User: The target is the cold shock protein from Austwickia chelonae: MQASVHRYDEASGKAQVVTDAGEVLTVSATVVRSSGFHRLRIGQRLSLGLDESASVVRISVPGIEPRQSPAGTTPDTA

The starting binder is a nanobody, numbered sequentially along its chain: QVQLVESGGGLVQAGGSLRLSCAASGFDSSTDDLGWYRQAPGKEREFVAAIRWSDGTTYYADSVKGRFTISRDNAKNTVYLQMNSLKPEDTAVYYCAVISLRGDGSGRGRAYWGQGTQVTVSS

The predicted pose of the binder on its target:
Amino acid sequence: MQASVHRYDEASGKAQVVTDAGEVLTVSATVVRSSGFHRLRIGQRLSLGLDESASVVRISVPGIEPRQSPAGTTPDTA
Amino acid sequence: QVQLVESGGGLVQAGGSLRLSCAASGFDSSTDDLGWYRQAPGKEREFVAAIRWSDGTTYYADSVKGRFTISRDNAKNTVYLQMNSLKPEDTAVYYCAVISLRGDGSGRGRAYWGQGTQVTVSS
Repeated sequence: MQASVHRYDEASGKAQVVTDAGEVLTVSATVVRSSGFHRLRIGQRLSLGLDESASVVRISVPGIEPRQSPAGTTPDTA
Repeated sequence: QVQLVESGGGLVQAGGSLRLSCAASGFDSSTDDLGWYRQAPGKEREFVAAIRWSDGTTYYADSVKGRFTISRDNAKNTVYLQMNSLKPEDTAVYYCAVISLRGDGSGRGRAYWGQGTQVTVSS
């Protein structure tokens, strides 16, 4: 699942992202840091990892494979 | 019920200017952002610019900073995008957007999209 960073609060480290399907989700500062980011930029493209509750648990750069086209297998990317 | 009506798209030569307008209704002026996303053929929809309706704070993607200006008319519930120094890379369908958060503190919400207006920048 891919999204764009809509807001990023540098003081708190939290982000709001808008998915391509039109959902607005919050990415916690903990998830940003544990995913290997020091900060995010507004408009930055991200791949999202969600848990079963649809909470964001990891983010990554959609780089090598910008959209998953192999049948059902998305690399676990950071 | 959010309604968005874009206008102002068209064909322009590189270096030219266009001004997009979006008349919006049904959004929450205290919590919602209004703005613009765009989608070029074969690419994903990307953020362009937004304005927080409550205080007028503006946000821009790096690729458009210095060239595009977002503004608003509070009385008309209208957001504008002034696009200057246009490049062929700016060619896309431009969508007006409302980014709305639920008022329950969950950090979740919804984006609402207009139908889009085509901007074509020829070299």

Model: None of these binders has been made or tested, so every structure and binding effect is a prediction.

User: Is there any binding penalty from Y59->K in the binder?

Model: None is predicted, and no bonus either. In CDR2, Y59 rests against target I42, whereas lysine only grazes target H6 and I42. Binder R52 also loses its packing with target R7. The aromatic ring seems dispensable, but the starting sequence remains the working design.

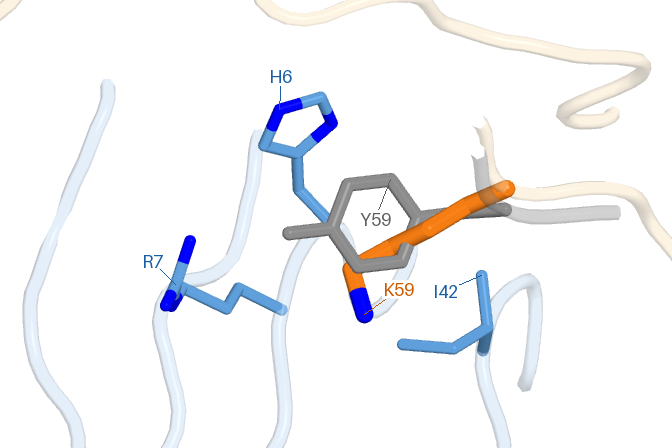
Y59->K is shown with the old side chain in gray, the new one in orange, and target H6, R7 and I42 in blue. These views use one predicted model apiece and draw its polar contacts as dashes; a bond that most other predictions lack is treated as absent in the text.

User: Is the R52->S mutant worth pursuing?

Model: Not for binding, which is predicted to stay about the same. R52 in CDR2 lies against target R7, putting two positive charges together. Serine replaces that with a hydrogen bond to R7, while binder L101 loses its packing with target V24. The gains and losses may cancel, and R52 stays.

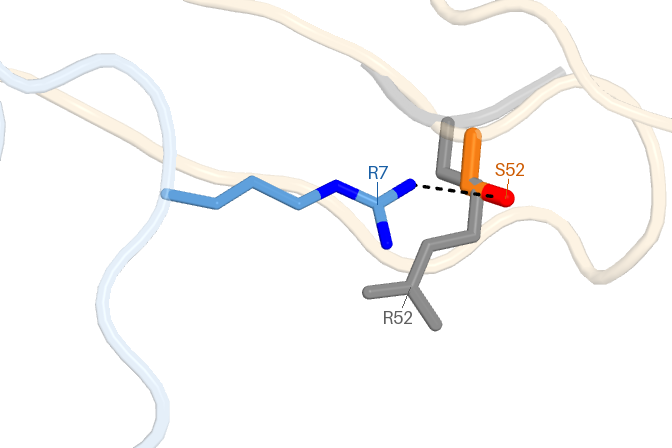
R52->S is shown beside target R7.

User: Are Y59->R, S100->T and G109->E together expected to enhance or reduce affinity?

Model: They are expected to reduce it. Binder position 59 gives up target I42 and brings a positive charge near target R7. In CDR3, T100 only brushes target V24, as serine does, and E109 keeps the backbone hydrogen bond to V24 while adding packing. Binder R52 loses its packing with target R7, and binder L101 with target Q16 and V24. Repulsion and looser packing could both contribute.

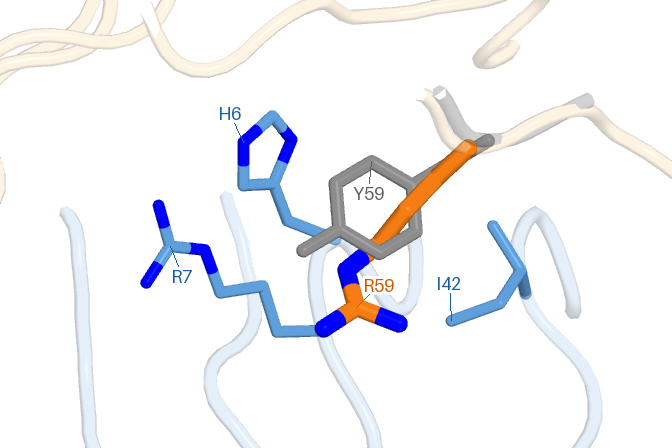
Y59->R is shown with target H6, R7 and I42.

User: Should I99->N be avoided?

Model: Yes, predicted binding drops. I99 in CDR3 nestles against H6, V18 and V24 on the target's strands. The mutant cannot be placed reliably, so its contacts are unknown, but a polar amide is probably a poor match for this largely nonpolar patch.

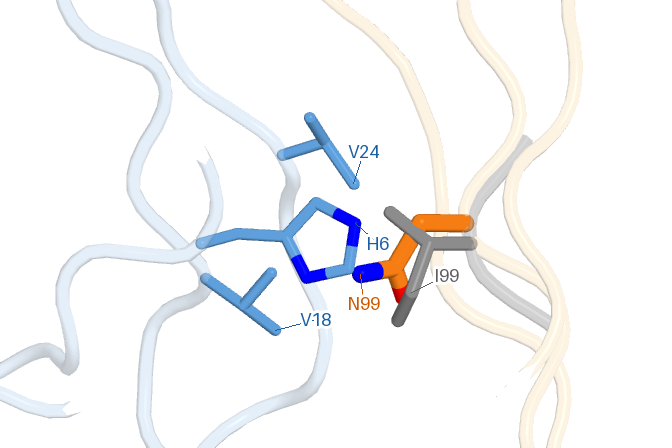
I99->N is shown with target H6, V18 and V24.

User: Does combining D33->Y, G107->P and R108->L improve affinity?

Model: No, predicted affinity drops sharply, and no dependable binding arrangement emerges. In the working design, D33 in CDR1 hydrogen-bonds to target H6 and forms a salt bridge with target R7. In CDR3, the G107 backbone bonds to target T26, and R108 to target S53, A54 and S55. Tyrosine lacks the charge, proline the backbone NH and leucine the polar tip, so any of them could be responsible.

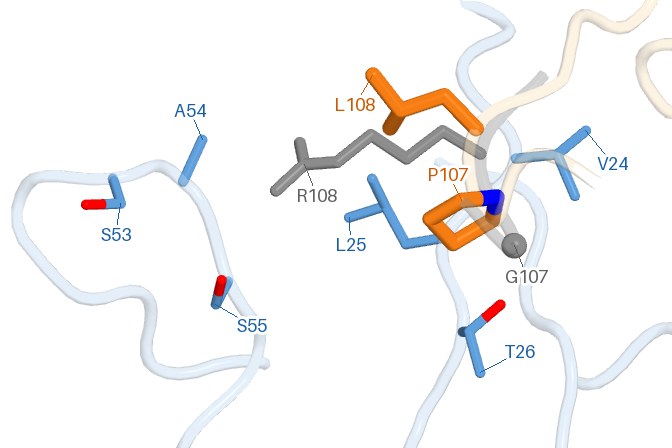
R108->L and G107->P are shown with target V24, L25, T26, S53, A54 and S55.

User: Any binding penalty from Y59->N with A111->S?

Model: None; the prediction is a bonus, and this mutant becomes the working design. Binder N59 still leans on target I42. In CDR3, S111 keeps alanine's packing and backbone hydrogen bond with target G22, and its hydroxyl adds a bond to the G22 backbone. That is a plausible source of the gain, though neither change appears alone.

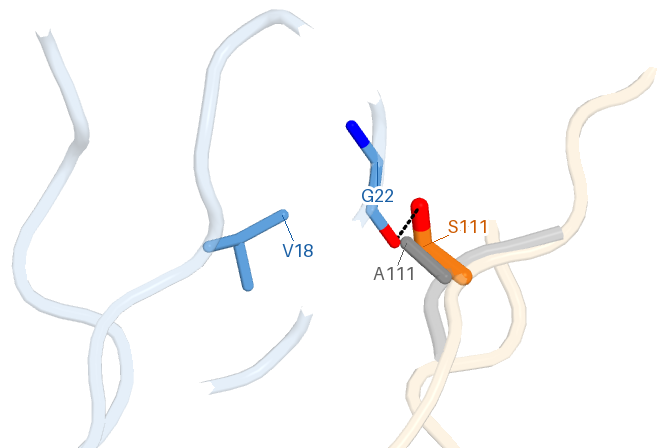
A111->S is shown with target V18 and G22.

User: Is the mutant with D33->Y, A50->T and I99->L worth pursuing?

Model: No, it is predicted to bind far worse, with no trustworthy placement on the target. It removes the charge that binder D33 offers target R7, reshapes the side chain that meets target H6, V18 and V24, and enlarges A50, a CDR2 residue that just reaches H6. Both mutants carrying D33->Y fare very badly, which casts suspicion on it without isolating it.

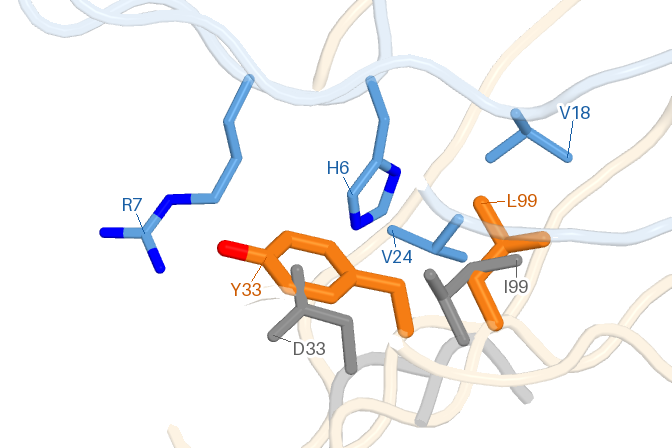
I99->L and D33->Y are shown with target H6, R7, V18 and V24.

User: Is I99->W expected to enhance or reduce affinity?

Model: It is expected to reduce it greatly. Isoleucine fits against target H6, V18 and V24, while the tryptophan complex is too uncertain to read. Since both a polar amide and a large ring do worse here, the site probably needs a nonpolar side chain of limited size.

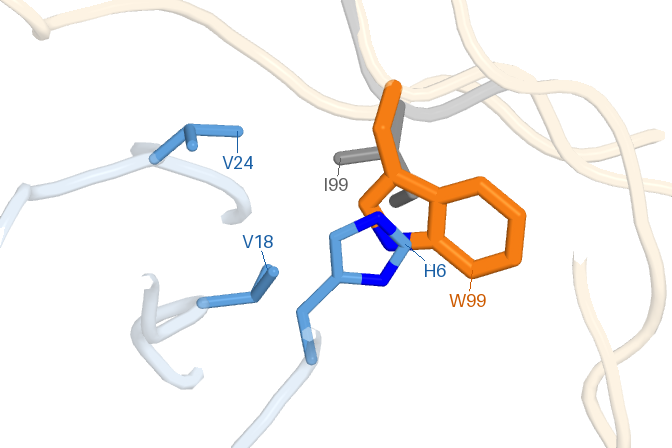
I99->W is shown with target H6, V18 and V24.

User: Should A50->V with I99->V be avoided?

Model: Yes, modelled binding drops. Binder V50 makes fuller contact with target H6 than alanine does, and binder V99 still meets target H6, V18 and V24, so the contacts do not explain the loss. Valine might underfill position 99 or crowd position 50.

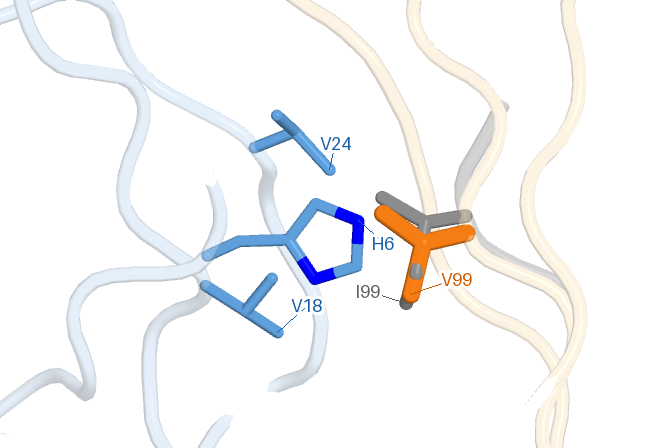
I99->V is shown with target H6, V18 and V24.

User: Do T31->V, S100->T and L101->E together improve affinity?

Model: No, computed affinity falls steeply. L101 in CDR3 lies against target Q16 and V24, but glutamate merely skims Q16, and binder G107 loses its backbone-to-backbone bond with target T26. In CDR1, V31 gives up a faint contact with target R7, while binder T100 still brushes target V24. A charge beside nonpolar V24 may be the main cost, though the changes cannot be separated.

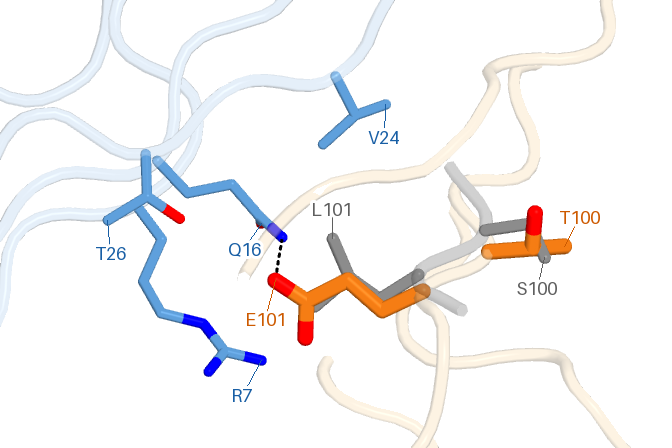
L101->E and S100->T are shown with target R7, Q16, V24 and T26.

User: Any binding penalty from G103->F?

Model: None; it brings a predicted bonus and joins the working design. G103 in CDR3 has no lasting contact with the target, whereas phenylalanine settles against target V24. Binder G107 loses its hydrogen bonds to target T26, so covering the nonpolar valine appears to be worth more than those bonds.

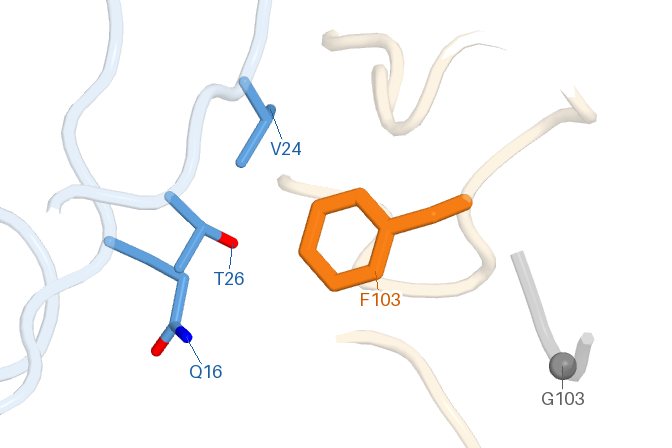
G103->F is shown with target Q16, V24 and T26, with the old binder laid onto the new pose.

User: Is R52->K with S100->R worth pursuing?

Model: No, it is predicted to bind worse. Binder K52 keeps the like-charge contact with target R7, and binder R100, like serine, hardly reaches target V24. The differences lie elsewhere: binder F47 gains contact with target H6, but binder E44 loses a salt bridge to target R45, and binder S111 loses its packing and backbone-to-backbone bond with target G22. Those losses may account for the decline.

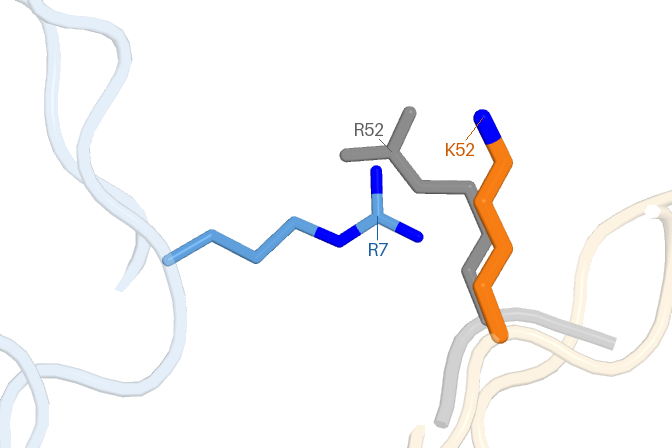
R52->K is shown beside target R7.

User: Is S29->F expected to enhance or reduce affinity?

Model: It is expected to reduce it. Neither serine nor phenylalanine at this CDR1 position makes a consistent contact with the target, so the contacts offer no explanation.

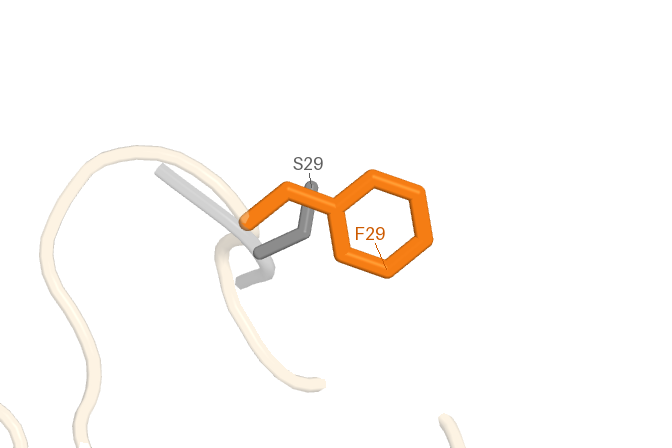
S29->F is shown with no target residue close enough to draw.

User: Should the combination of S100->R, G105->D and R108->I be avoided?

Model: No, it boosts predicted binding, and all three CDR3 changes enter the working design. By this stage binder R108 lies against target E23 and L25, forming a salt bridge with E23. Isoleucine keeps both packing contacts without the bridge. Binder R100 still only grazes target V24, binder position 105 stays uninvolved, and binder S111 loses its packing with target G22. Isoleucine may suit nonpolar L25 better, but no single change can take the credit.

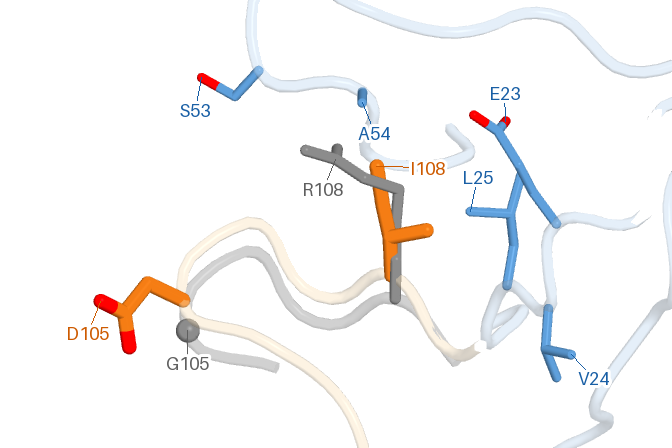
R108->I and G105->D are shown with target E23, V24, L25, S53 and A54.

User: Does R100->K improve affinity?

Model: No, predicted affinity drops. Both side chains are positive and make only glancing contact with target V24, and binder F103 even gains packing with target Q16. The contacts leave this result unexplained.

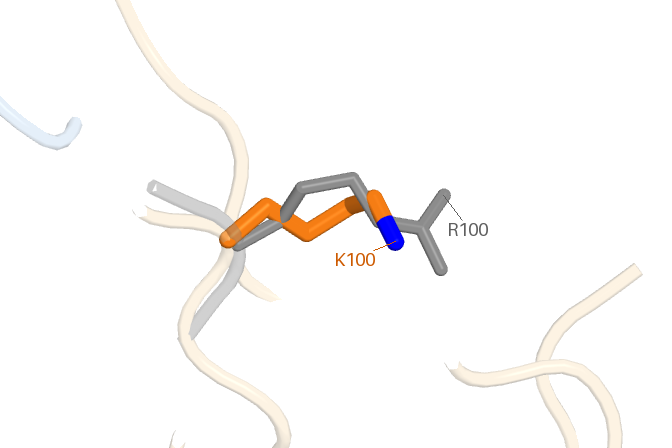
R100->K is shown with no target residue near enough to draw.

User: Any binding penalty from F103->R?

Model: Yes, a large one is predicted. The binder's phenylalanine covers target V24, while arginine finds no stable partner. Together with the earlier gain over glycine, this suggests that the position rewards nonpolar contact and that size alone is not enough.

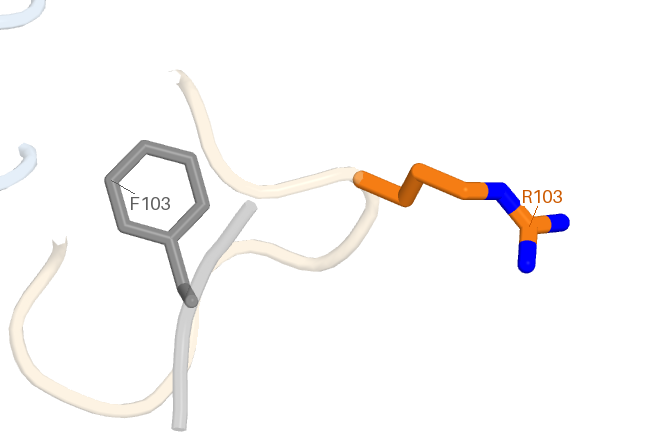
F103->R is shown with the old binder laid onto the new pose and no target residue close enough to draw.

User: Is D33->E with R110->A worth pursuing?

Model: No, it is predicted to bind far worse. Binder E33 keeps the hydrogen bond to target H6 and the salt bridge to target R7, but no longer packs against H6. In CDR3, A110 loses arginine's light touch on target G22. Binder R52, F103 and I108 lose packing with target R7, V24 and E23, respectively. New framework contacts, from Y37 and F47 to target H6 and from E44 to target D20, apparently cannot compensate. Either change could drive this rearrangement.

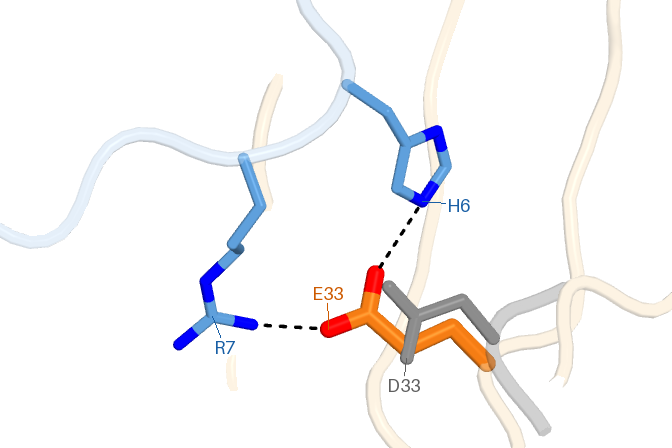
D33->E is shown with target H6 and R7.

User: Is N59->L with R110->N expected to enhance or reduce affinity?

Model: It is expected to reduce it greatly. In the working design, N59 rests on target I42 and R110 skims target G22 and V24; the mutant has no reliable modelled position to compare. Both mutants that replace R110 do very badly, so it may matter more than its contacts suggest, although each carries another change.

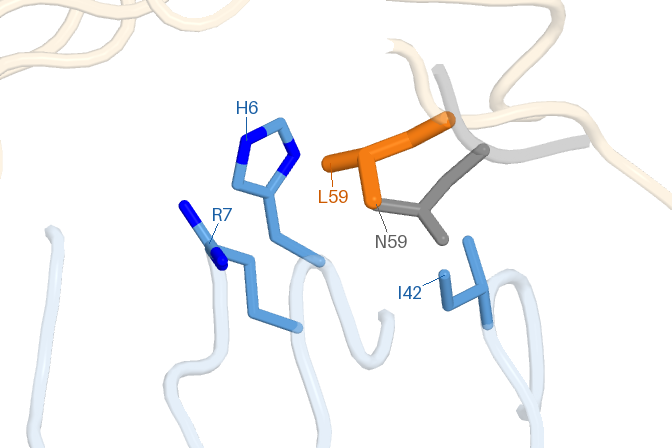
N59->L is shown with target H6, R7 and I42.

User: Which design is best overall, and what does this target want from a binder?

Model: The best is the working design carrying Y59->N, S100->R, G103->F, G105->D, R108->I and A111->S. It is predicted to bind far better than the start, with a confidently modelled interface.

Its sequence is: QVQLVESGGGLVQAGGSLRLSCAASGFDSSTDDLGWYRQAPGKEREFVAAIRWSDGTTNYADSVKGRFTISRDNAKNTVYLQMNSLKPEDTAVYYCAVIRLRFDDSGIGRSYWGQGTQVTVSS

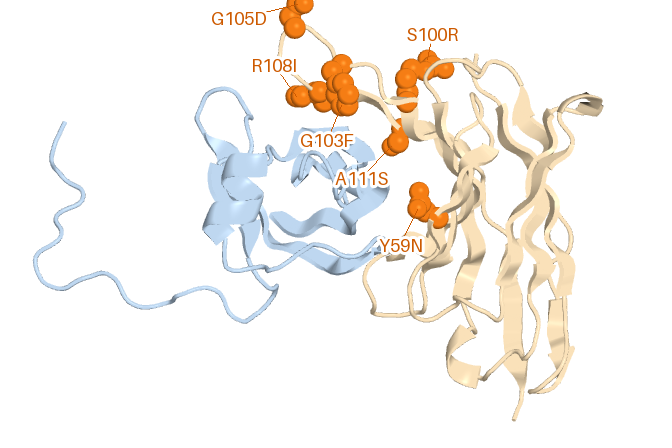
The whole final complex is shown with the target in pale blue, the binder in pale orange, and side chains that differ from the start as orange spheres.

The predictions favor nonpolar CDR3 side chains across the target's strands. Binder I99 meets target H6, V18 and V24, and outperforms asparagine and tryptophan. Binder F103 covers target V24 and outperforms glycine and arginine. Binder L101, now against target R7 and Q16, and binder I108, against target E23 and L25, fit this pattern, though their evidence comes from combined changes.

Around that patch, the favored design places short polar side chains: D33 for target H6 and R7, and S111 for the backbone of target G22. Binder G109 pairs its backbone with target V24, and binder N59 meets target I42 without needing a ring. The framework also takes part, with Y37 at target H6, F47 at target I42 and G43, D62 at target R41, and E44 and R45 at target R45, but no mutant probes those binder positions.

The predictions argue against a polar or oversized residue at binder position 99 and against arginine at 103. More tentatively, they disfavor a negative charge at 101 and replacing D33 or R110. They also prefer arginine to lysine at 100 and serine to phenylalanine at 29, so even positions with little or no target contact deserve care.